Tuning an antibody against a DUF5615 protein

A phenylalanine sits at the end of a helix on the DUF5615 domain-containing protein from Halobacteriales, with a tryptophan nearby and a run of arginines leading up to it. This patch, part greasy and part positively charged, is our target site, and the binder is an antibody Fv. All structures here are modeled, so read every effect on binding as a prediction rather than a measurement.

The target sequence: MAQLSFLADEHVKRSYIHALRGNGVDVVAVIEGDRTGQKDDVHLQRSSQRNLVVVTNDDDFVRLAQKQSHTGIVFYSEQNHDPSDFVTAIRRIDRFFSPDDMRNHVEWLENWL

The starting antibody: VH: EVQLVESGGGLIQPGGSLRLSCAASGLTVSSSPMSWVRQAPGKGLEWVSVIAPPGTTYYADSVKGRFTISRDNSKNTLYLQMNSLRAEDTAVYYCARTQPPYHSWGQGTLVTVSS VL: DIQMTQSPSSLSASVGDRVTITCQASQDIFFALNWYQQKPGKAPKLLIYDASNLQTGVPSRFSGSGSGTDFTFTISSLQPEDIATYYCQQGESPYITFGQGTRLEIK

Predicted complex (target, then binder):
């Protein structure tokens, strides 16, 4: 049973977002078009207001998360995951973590592959 | 290399209690879902319980209310407390990490519940 | 609970034969289907995870396919050491379930 909703930051490949949505994952994509004016703390604030778990490969989100409360981050370090592996890992995390479990927590996608 | 070593099995009468232990090395019991899976003599595999990384526990209906899964992170050890044992609980009990990419099963410990 | 129905319950085949075992889930489990081999007196051994991924160290004659509710496990050329019982297992729900098993024997 799906428990989480996600916010994919601007660095998450569109192929991953498409695959997630095609496999029953509730994910919102950051609107491209203002990348130069957006800061990571704005994305964390937006995710907190909507109770969304941020999906990102950007270290800056992890470092910022150490400074403020957040609703959870799924971090991945490898950029070339097969989309089906990416989806499977996200679904596994969603199965075992509630929104409360994700609060102020960073989980590494690679732990679930 | 990953090792899981079960202990605590034995012969017990119906209504009795046993505590199984699973000592782990080469993996951290709190970092992945850890399960107990049992197999009655000549029968198939039956999942018993899982403890998830955040600490949430899940049980098969056949053991819910009687069995308690737990872990001690400082000893890197998984436990199964079995109370109100019944003859149908007779099985080899495996400690397992049953989620890929890591394949880890212990060799099992036999629990026999017999009058 | 998600029920897993495995077919056949037993089969005999000759060395070199192509062997196929199927597993059907009572509801959509996406790719969350694993295949295990168990030899007498031994713990199960993972062969295939997430429907189609070959576990490290497992011979390439083993393969898996499928998604949703219908899954297939294949041994492309049966070897004498493949005598075992094979189980499918769904991991979509935290309430894990196994198929009833398929006993494979050599003619």
């Amino acid at each position: 049973m799906a428990q989480l909703s996600f916010l994919a930051d601007e660095h998450v490949k569109r192929s991953y977002i498409h695959a997630l949505r095609g496999n029953g994952v509730d994910v919102v994509a950051v609107i491209e078009g203002d990348r130069t004016g957006q800061k990571d703390d704005v994305h964390l604030q937006r995710s907190s207001q909507r109770n969304l778990v941020v999906v990102t490969n950007d270290d800056d989100f992890v470092r910022l998360a150490q400074k403020q409360s957040h609703t959870g981050i799924v971090f991945y370090s490898e950029q070339n995951h097969d989309p089906s592996d990416f989806v499977t890992a996200i679904r596994r995390i969603d199965r075992f973590f509630s929104p409360d479990d994700m609060r102020n927590h960073v989980e590494w996608l690679e732990n679930w592959l | 290399e990953v090792q899981l070593v079960e202990s605590g099995g034995g012969l017990i009468q119906p209504g009795g209690s046993l505590r199984l232990s699973c000592a782990a090395s080469g993996l951290t019991v709190s970092s992945s879902p850890m399960s107990w899976v049992r197999q009655a003599p000549g029968k198939g595999l039956e999942w018993v319980s899982v403890i998830a990384p955040p600490g949430t526990t899940y049980y098969a209906d056949s053991v819910k209310g009687r069995f308690t899964i737990s872990r001690d992170n400082s000893k890197n050890t998984l436990y199964l407390q079995m109370n109100s044992l019944r003859a149908e609980d007779t099985a080899v009990y495996y400690c397992a990490r049953t989620q890929p990419p890591y394949h880890s099963w212990g060799q099992g410990t036999l629990v026999t519940v017999s009058s | 609970d998600i029920q897993m129905t495995q077919s056949p319950s037993s089969l005999s085949a000759s060395v070199g034969d192509r062997v196929t075992i199927t597993c059907q889930a009572s509801q959509d489990i996406f790719f969350a289907l694993n295949w295990y081999q168990q030899k007498p007196g031994k713990a199960p051994k993972l062969l295939i995870y997430d429907a189609s991924n070959l576990q490290t160290g497992v011979p390439s004659r083993f393969s898996g396919s499928g998604s949703g509710t219908d899954f297939t496990f294949t041994i492309s050329s049966l070897q004498p050491e493949d005598i075992a019982t094979y189980y499918c297992q769904q991991g979509e729900s935290p309430y894990i379930t196994f198929g009833q098993g398929t006993r494979l024997e050599i003619k």

Numbering runs sequentially along each chain and follows no antibody scheme. Each variant is compared with the parent sequence, meaning the best design up to that point.

The first variant swaps heavy-chain Pro33 to Trp, Ala52 to Met and Pro100 to Ile, plus light-chain Phe30 to Gln. Pro33 rests on target Phe96 and Trp112, Ala52 touches target Phe96, Pro100 hydrogen-bonds through its backbone to target Arg92, and Phe30 lies against target Asn23 and Arg91. This variant is predicted to bind far less avidly than the parent sequence. No dependable bound arrangement emerges. The larger heavy-chain side chains may crowd the site, though no single swap can be blamed.

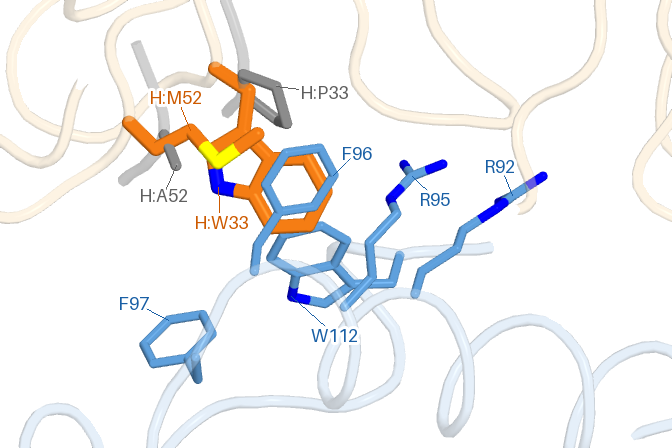
Heavy-chain Pro33 to Trp and Ala52 to Met, overlaid on the earlier pose near target Phe96 and Trp112, with old side chains gray, new ones orange and target residues blue. In every panel, a dashed line is a polar contact in that particular model; the text follows the consensus of the predictions, so the two can differ.

Next come light-chain Phe30 to Val and Asp50 to Gln. The ring touches target Asn23 and Arg91, while the aspartate forms a salt bridge with target Arg92. Here's my read on this pair: a large loss in predicted affinity. The antibody's placement is uncertain, but giving up both a charge pair and a broad packing surface is a plausible cause.

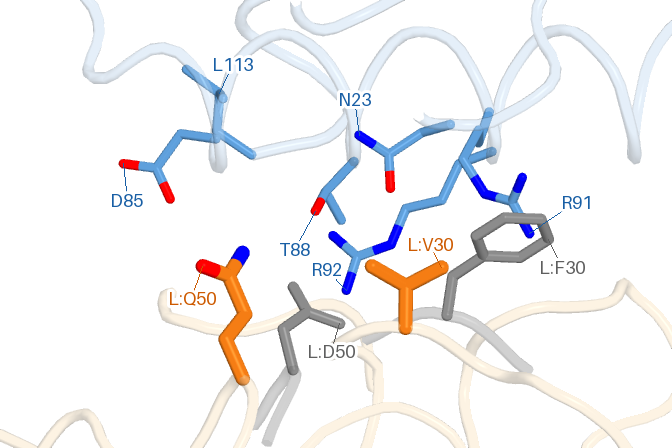
Light-chain Asp50 to Gln and Phe30 to Val, with target Asn23, Arg91 and Arg92.

Heavy-chain Tyr102 to Arg and light-chain Ala32 to Ser change residues that have no consistent contact with the target. Bottom line on these swaps: improved predicted binding, and both are carried forward. The new arginine leans on target Asn111 and hydrogen-bonds to the backbone of Glu110, Asn111 and Leu113 at the target's C-terminus. Exposed carbonyls at a helix end suit a positive hydrogen-bond donor, which may outweigh a lost backbone bond from light-chain Gly91 to target Arg95. The serine makes no lasting contact, though it could help indirectly.

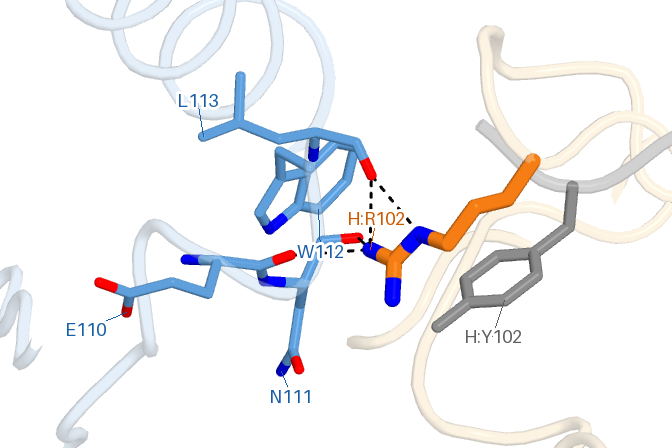
Heavy-chain Tyr102 to Arg beside target Glu110, Asn111, Trp112 and Leu113.

Heavy-chain Pro33 to Ala and Pro100 to Leu replace one proline lying on target Phe96 and Trp112 and another bonded to target Arg92. Once these swaps are made, the binder is expected to grip much more loosely than the parent sequence does. The model cannot place it reliably. Proline restricts the backbone, so these rings may be holding their loops in shape.

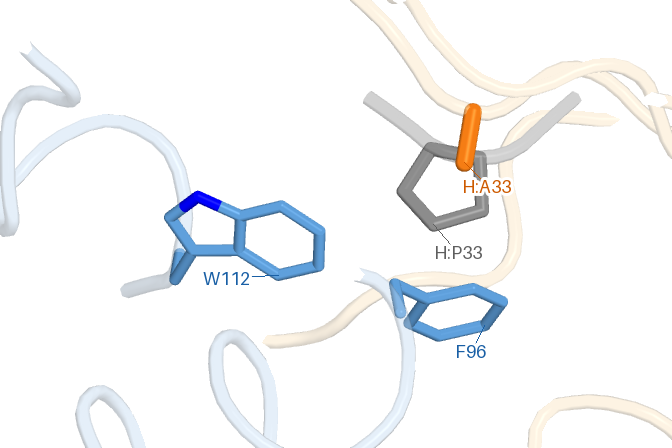
Heavy-chain Pro33 to Ala, overlaid on the earlier pose by target Phe96 and Trp112.

Another variant combines heavy-chain Ala52 to Leu and Gln99 to Asp. The alanine touches target Phe96, and the glutamine sits against target Arg92 and Trp112. This one is predicted to bind far less avidly than its parent. With no trustworthy complex to inspect, I can only suggest that leucine is too bulky, or that a charge is costly to bury beside the tryptophan.

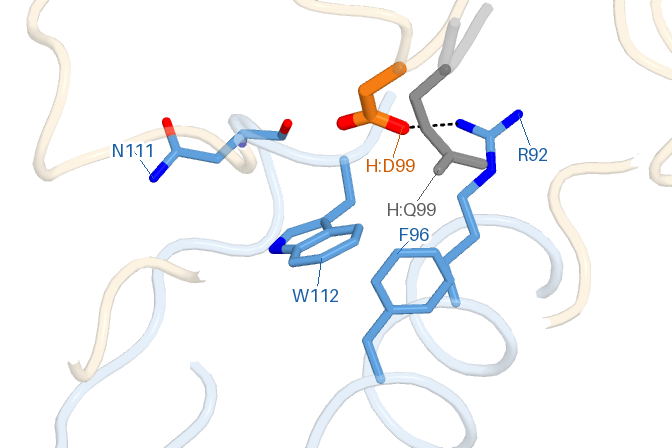
Heavy-chain Gln99 to Asp near target Arg92, Phe96 and Trp112.

Heavy-chain Pro33 to Thr and Tyr58 to Thr both alter neighbors of target Phe96, and the proline also meets target Trp112. My read on the threonines: a steep drop in computed affinity. The binding geometry is unresolved. Small polar side chains would presumably cover the phenylalanine less well than the rings they replace.

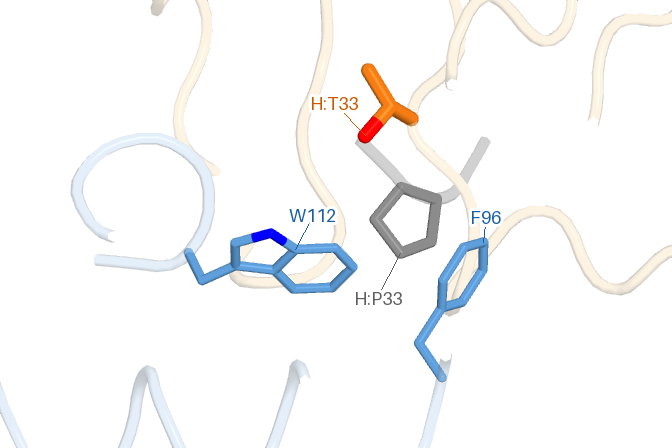
Heavy-chain Pro33 to Thr beside target Phe96 and Trp112.

Now take heavy-chain Pro53 to His with light-chain Phe30 to Met. The proline nestles against target Phe97 and Trp112, and the phenylalanine against target Arg91. Bottom line: much poorer predicted binding. The antibody docks differently, with the histidine touching target Trp108 and Asn111 and making a backbone hydrogen bond to the latter, while the methionine lies along target Arg91 and Arg95. Histidine may simply not fit the proline's niche.

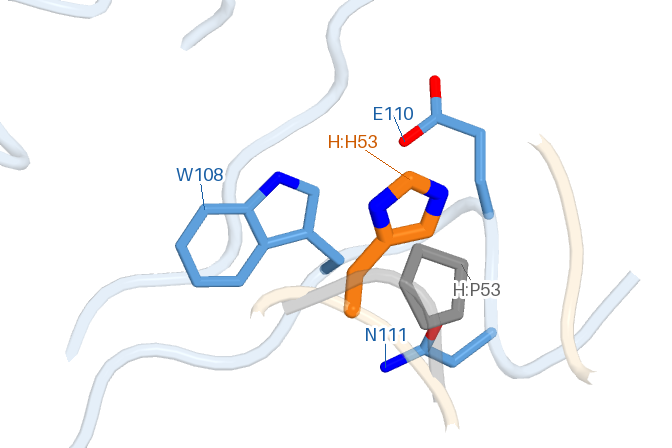
Heavy-chain Pro53 to His near target Trp108, Glu110 and Asn111, with the old binder overlaid on the new pose.

Light-chain Phe30 to Glu and Glu92 to Asp act on the arginine patch, where the ring touches target Arg91 and the original glutamate pairs with target Arg91 and Arg95. With both made, the binder is predicted to hold on far more loosely. The new glutamate forms salt bridges to both arginines, but the shorter aspartate keeps only target Arg95. The antibody also shifts, separating heavy-chain Pro53, Pro54 and Arg102 from target Trp112, Asp101 and Leu113, respectively. The new charge pairs seem to come at the expense of the heavy chain's fit.

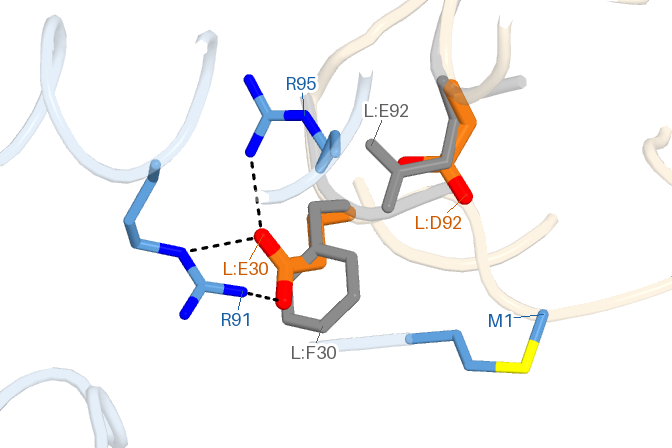
Light-chain Glu92 to Asp and Phe30 to Glu near target Arg91 and Arg95, with the old binder overlaid on the new pose.

Heavy-chain Pro33 to Arg arrives with heavy-chain Thr56 to Ile. The proline covers target Phe96 and Trp112, whereas the threonine only grazes target Asp101. This variant is expected to bind much less avidly than the parent sequence. It finds no convincing position, perhaps because a long cation is a poor substitute for a compact ring on an already arginine-rich surface.

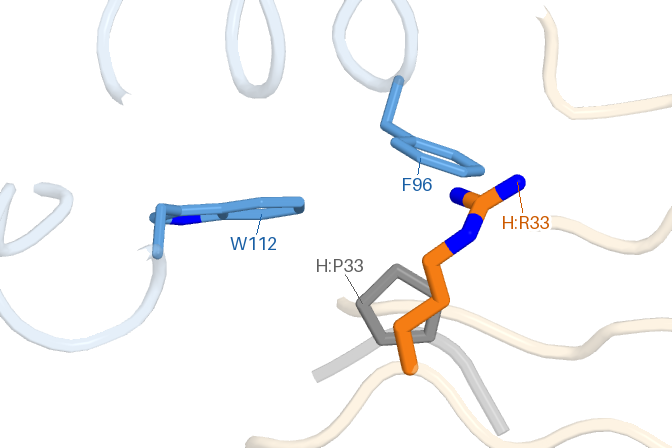
Heavy-chain Pro33 to Arg, overlaid on the earlier pose by target Phe96 and Trp112.

Heavy-chain Pro54 to Ser changes a contact with target Phe97 and Asp101, and light-chain Phe30 to Gln changes one with target Arg91. Here's my read: a large loss in predicted affinity. The modeled complex is too uncertain to explain it, although both swaps trade away nonpolar surface.

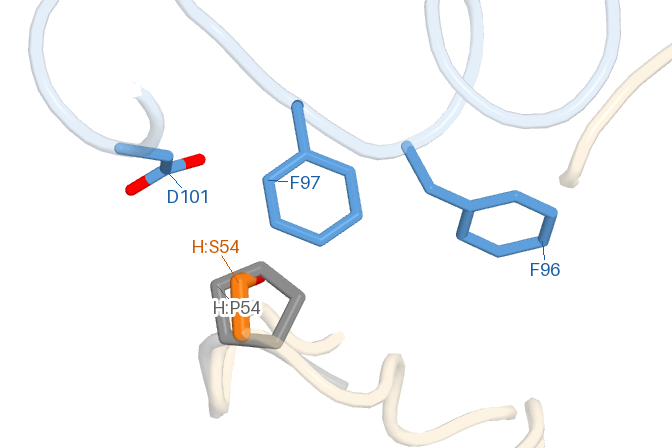
Heavy-chain Pro54 to Ser with target Phe96, Phe97 and Asp101.

Light-chain Phe30 to Gln returns alongside light-chain Asp50 to Asn, replacing the ring on target Arg91 and the salt bridge to target Arg92. The bottom line is far poorer computed binding. The glutamine hydrogen-bonds to target Asn23 and still touches target Arg91, and the asparagine hydrogen-bonds to target Arg92. Meanwhile, heavy-chain Pro100 and Arg102 lose their bonds to target Arg92 and Leu113, respectively. A neutral amide is probably a weak stand-in for the aspartate's charge.

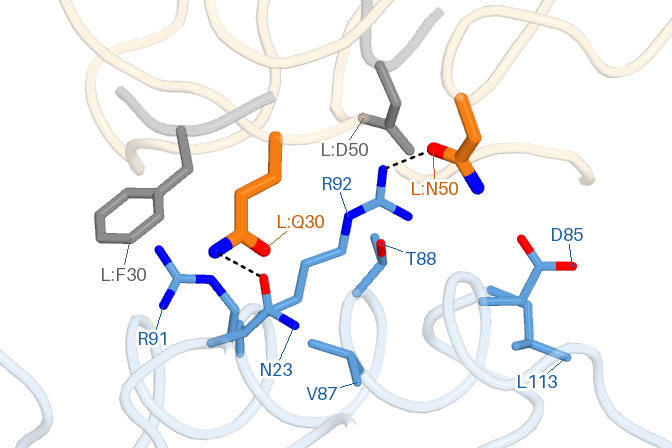
Light-chain Phe30 to Gln and Asp50 to Asn, with target Asn23, Arg91 and Arg92.

Consider heavy-chain Ser31 to Asn and Tyr58 to Leu. The serine brushes target Glu107 and Asn111, and the tyrosine flanks target Phe96. After these swaps, the expected grip is much looser than the parent's. No clear docking emerges, so lost ring-to-ring packing is only a guess at the cause.

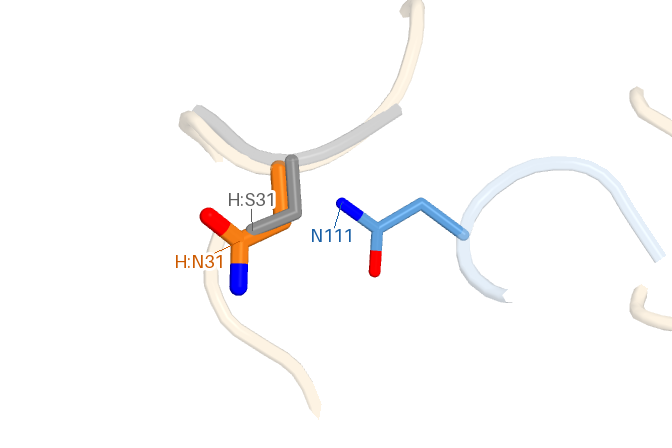
Heavy-chain Ser31 to Asn, overlaid on the earlier pose beside target Asn111.

Heavy-chain Pro53 to Val and Thr56 to Leu revisit the proline on target Phe97 and Trp112 and the threonine skimming target Asp101. The variant is predicted to bind less avidly than the parent sequence. It adopts another orientation, where the valine meets target Trp108 and makes a backbone hydrogen bond to target Asn111, and the leucine has no regular partner. As with histidine, removing this proline accompanies a changed pose, suggesting that it helps seat the antibody.

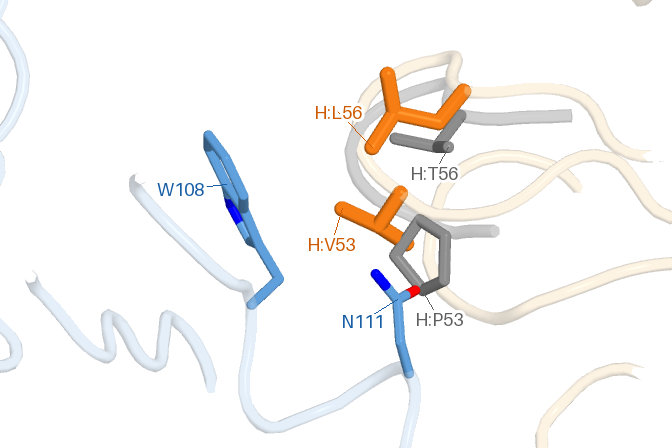
Heavy-chain Pro53 to Val and Thr56 to Leu with target Trp108 and Asn111, the old binder overlaid on the new pose.

Heavy-chain Tyr58 to Met and Arg102 to His replace the ring beside target Phe96 and the arginine bonded to the target's C-terminal backbone. My read on this pair: an expected loss in affinity. The methionine only skims target Met1 and Arg95, and the histidine keeps just the bond to target Leu113. Heavy-chain Thr56 gains a bond to the backbone of target Phe96, but heavy-chain Pro101 leaves target Leu113. Histidine likely lacks the reach and charge to do arginine's job.

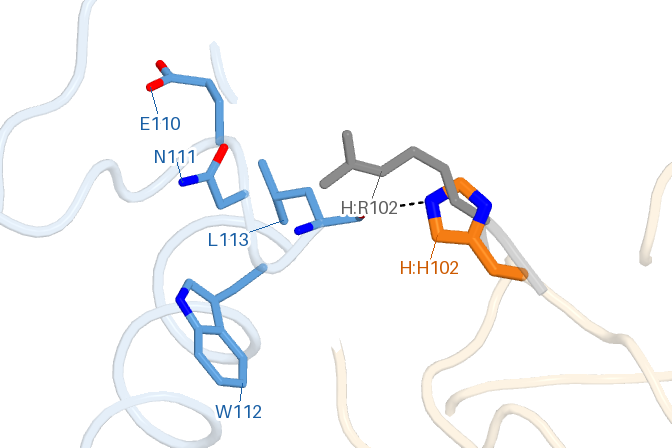
Heavy-chain Arg102 to His beside target Glu110, Asn111 and Leu113.

Heavy-chain Pro54 to Lys is paired with light-chain Gly91 to Asp. The proline touches target Phe97 and Asp101, while the glycine now has no stable contact. Bottom line: improved predicted binding, so both swaps join the parent sequence. The lysine keeps the proline's partners and reaches target His105, and the aspartate's backbone hydrogen-bonds to target Arg95. Heavy-chain Ser31 also gains a backbone bond to target Asn111, and light-chain Phe31 meets target Val87. Longer reach and complementary charges may both help, although neither new residue forms a salt bridge.

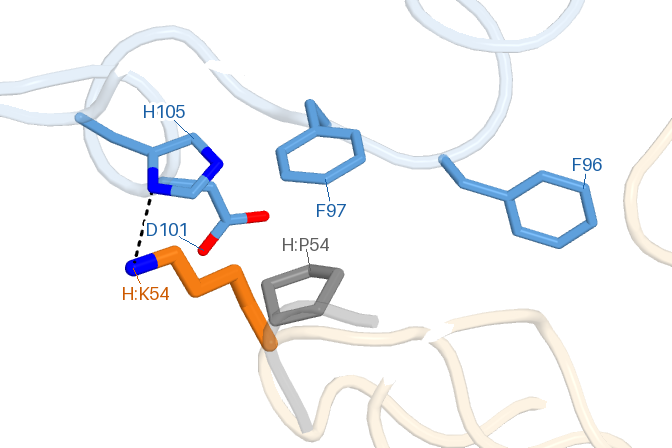
Heavy-chain Pro54 to Lys with target Phe97, Asp101 and His105.

Heavy-chain Thr98 to Leu and Gln99 to Leu come with light-chain Phe30 to Leu and Phe31 to Tyr. Beforehand, Thr98 has no persistent contact, Gln99 touches target Trp112, Phe30 meets target Asn23 and Arg91, and Phe31 rests on target Val87 and Thr88. Once all four are made, the binder is predicted to grip more tightly than the parent sequence, and the swaps stay. Heavy-chain Leu99 presses against target Arg92 and Trp112, and light-chain Tyr31 hydrogen-bonds to target Thr88 and Arg91. Heavy-chain Leu98 remains unengaged, light-chain Leu30 makes only glancing contact, and target Asn111 loses its bond to heavy-chain Ser31 and its packing with heavy-chain Arg102. The new nonpolar packing and the tyrosine hydroxyl are plausible contributors, but neither is tested alone.

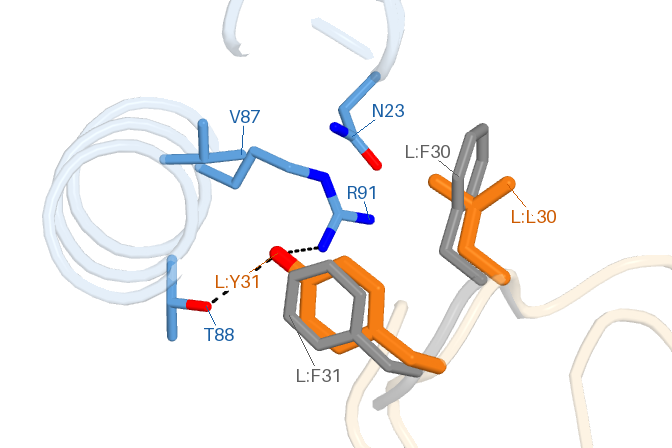
Light-chain Phe31 to Tyr and Phe30 to Leu, with target Asn23, Val87, Thr88 and Arg91.

That variant is the best overall, with far better predicted binding than the start. It carries heavy-chain Lys54, Leu98, Leu99 and Arg102, and light-chain Leu30, Tyr31, Ser32 and Asp91.

Its sequence: VH: EVQLVESGGGLIQPGGSLRLSCAASGLTVSSSPMSWVRQAPGKGLEWVSVIAPKGTTYYADSVKGRFTISRDNSKNTLYLQMNSLRAEDTAVYYCARLLPPRHSWGQGTLVTVSS VL: DIQMTQSPSSLSASVGDRVTITCQASQDILYSLNWYQQKPGKAPKLLIYDASNLQTGVPSRFSGSGSGTDFTFTISSLQPEDIATYYCQQDESPYITFGQGTRLEIK

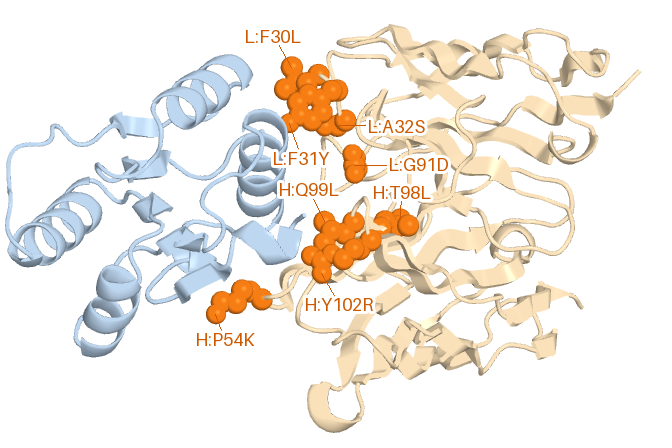
The whole final complex, with the target pale blue, the binder pale orange and side chains that differ from the start as orange spheres.

So what does this target want? Over its Phe96, Phe97 and Trp112, the predictions favor compact nonpolar side chains: heavy-chain Pro33, Val50, Ala52, Pro53 and Leu99, with light-chain Pro94. At the edges they favor long positive ones, with heavy-chain Arg102 bonding to the target's C-terminal backbone and heavy-chain Lys54 lying by target Asp101 and His105.

For the target's arginines, the models favor well-placed acids and hydroxyls. Light-chain Asp50 pairs with target Arg92, light-chain Glu92 pairs with target Arg91 and Arg95, and light-chain Tyr31 and Ser32 hydrogen-bond to target Arg91. Backbone bonds from heavy-chain Pro100 and light-chain Asp91 complete the network.

Because swaps always come in groups, the cautions are patterns rather than proof. The predictions argue against replacing heavy-chain Pro33, Pro53, Pro100 or Tyr58, enlarging heavy-chain Ala52, or neutralizing light-chain Asp50. Light-chain position 30 need not be aromatic, though leucine is its only replacement seen in an improved variant. Be wary, too, of adding acid just because the target is positive: the favored designs add contacts while leaving the antibody seated on the aromatic patch.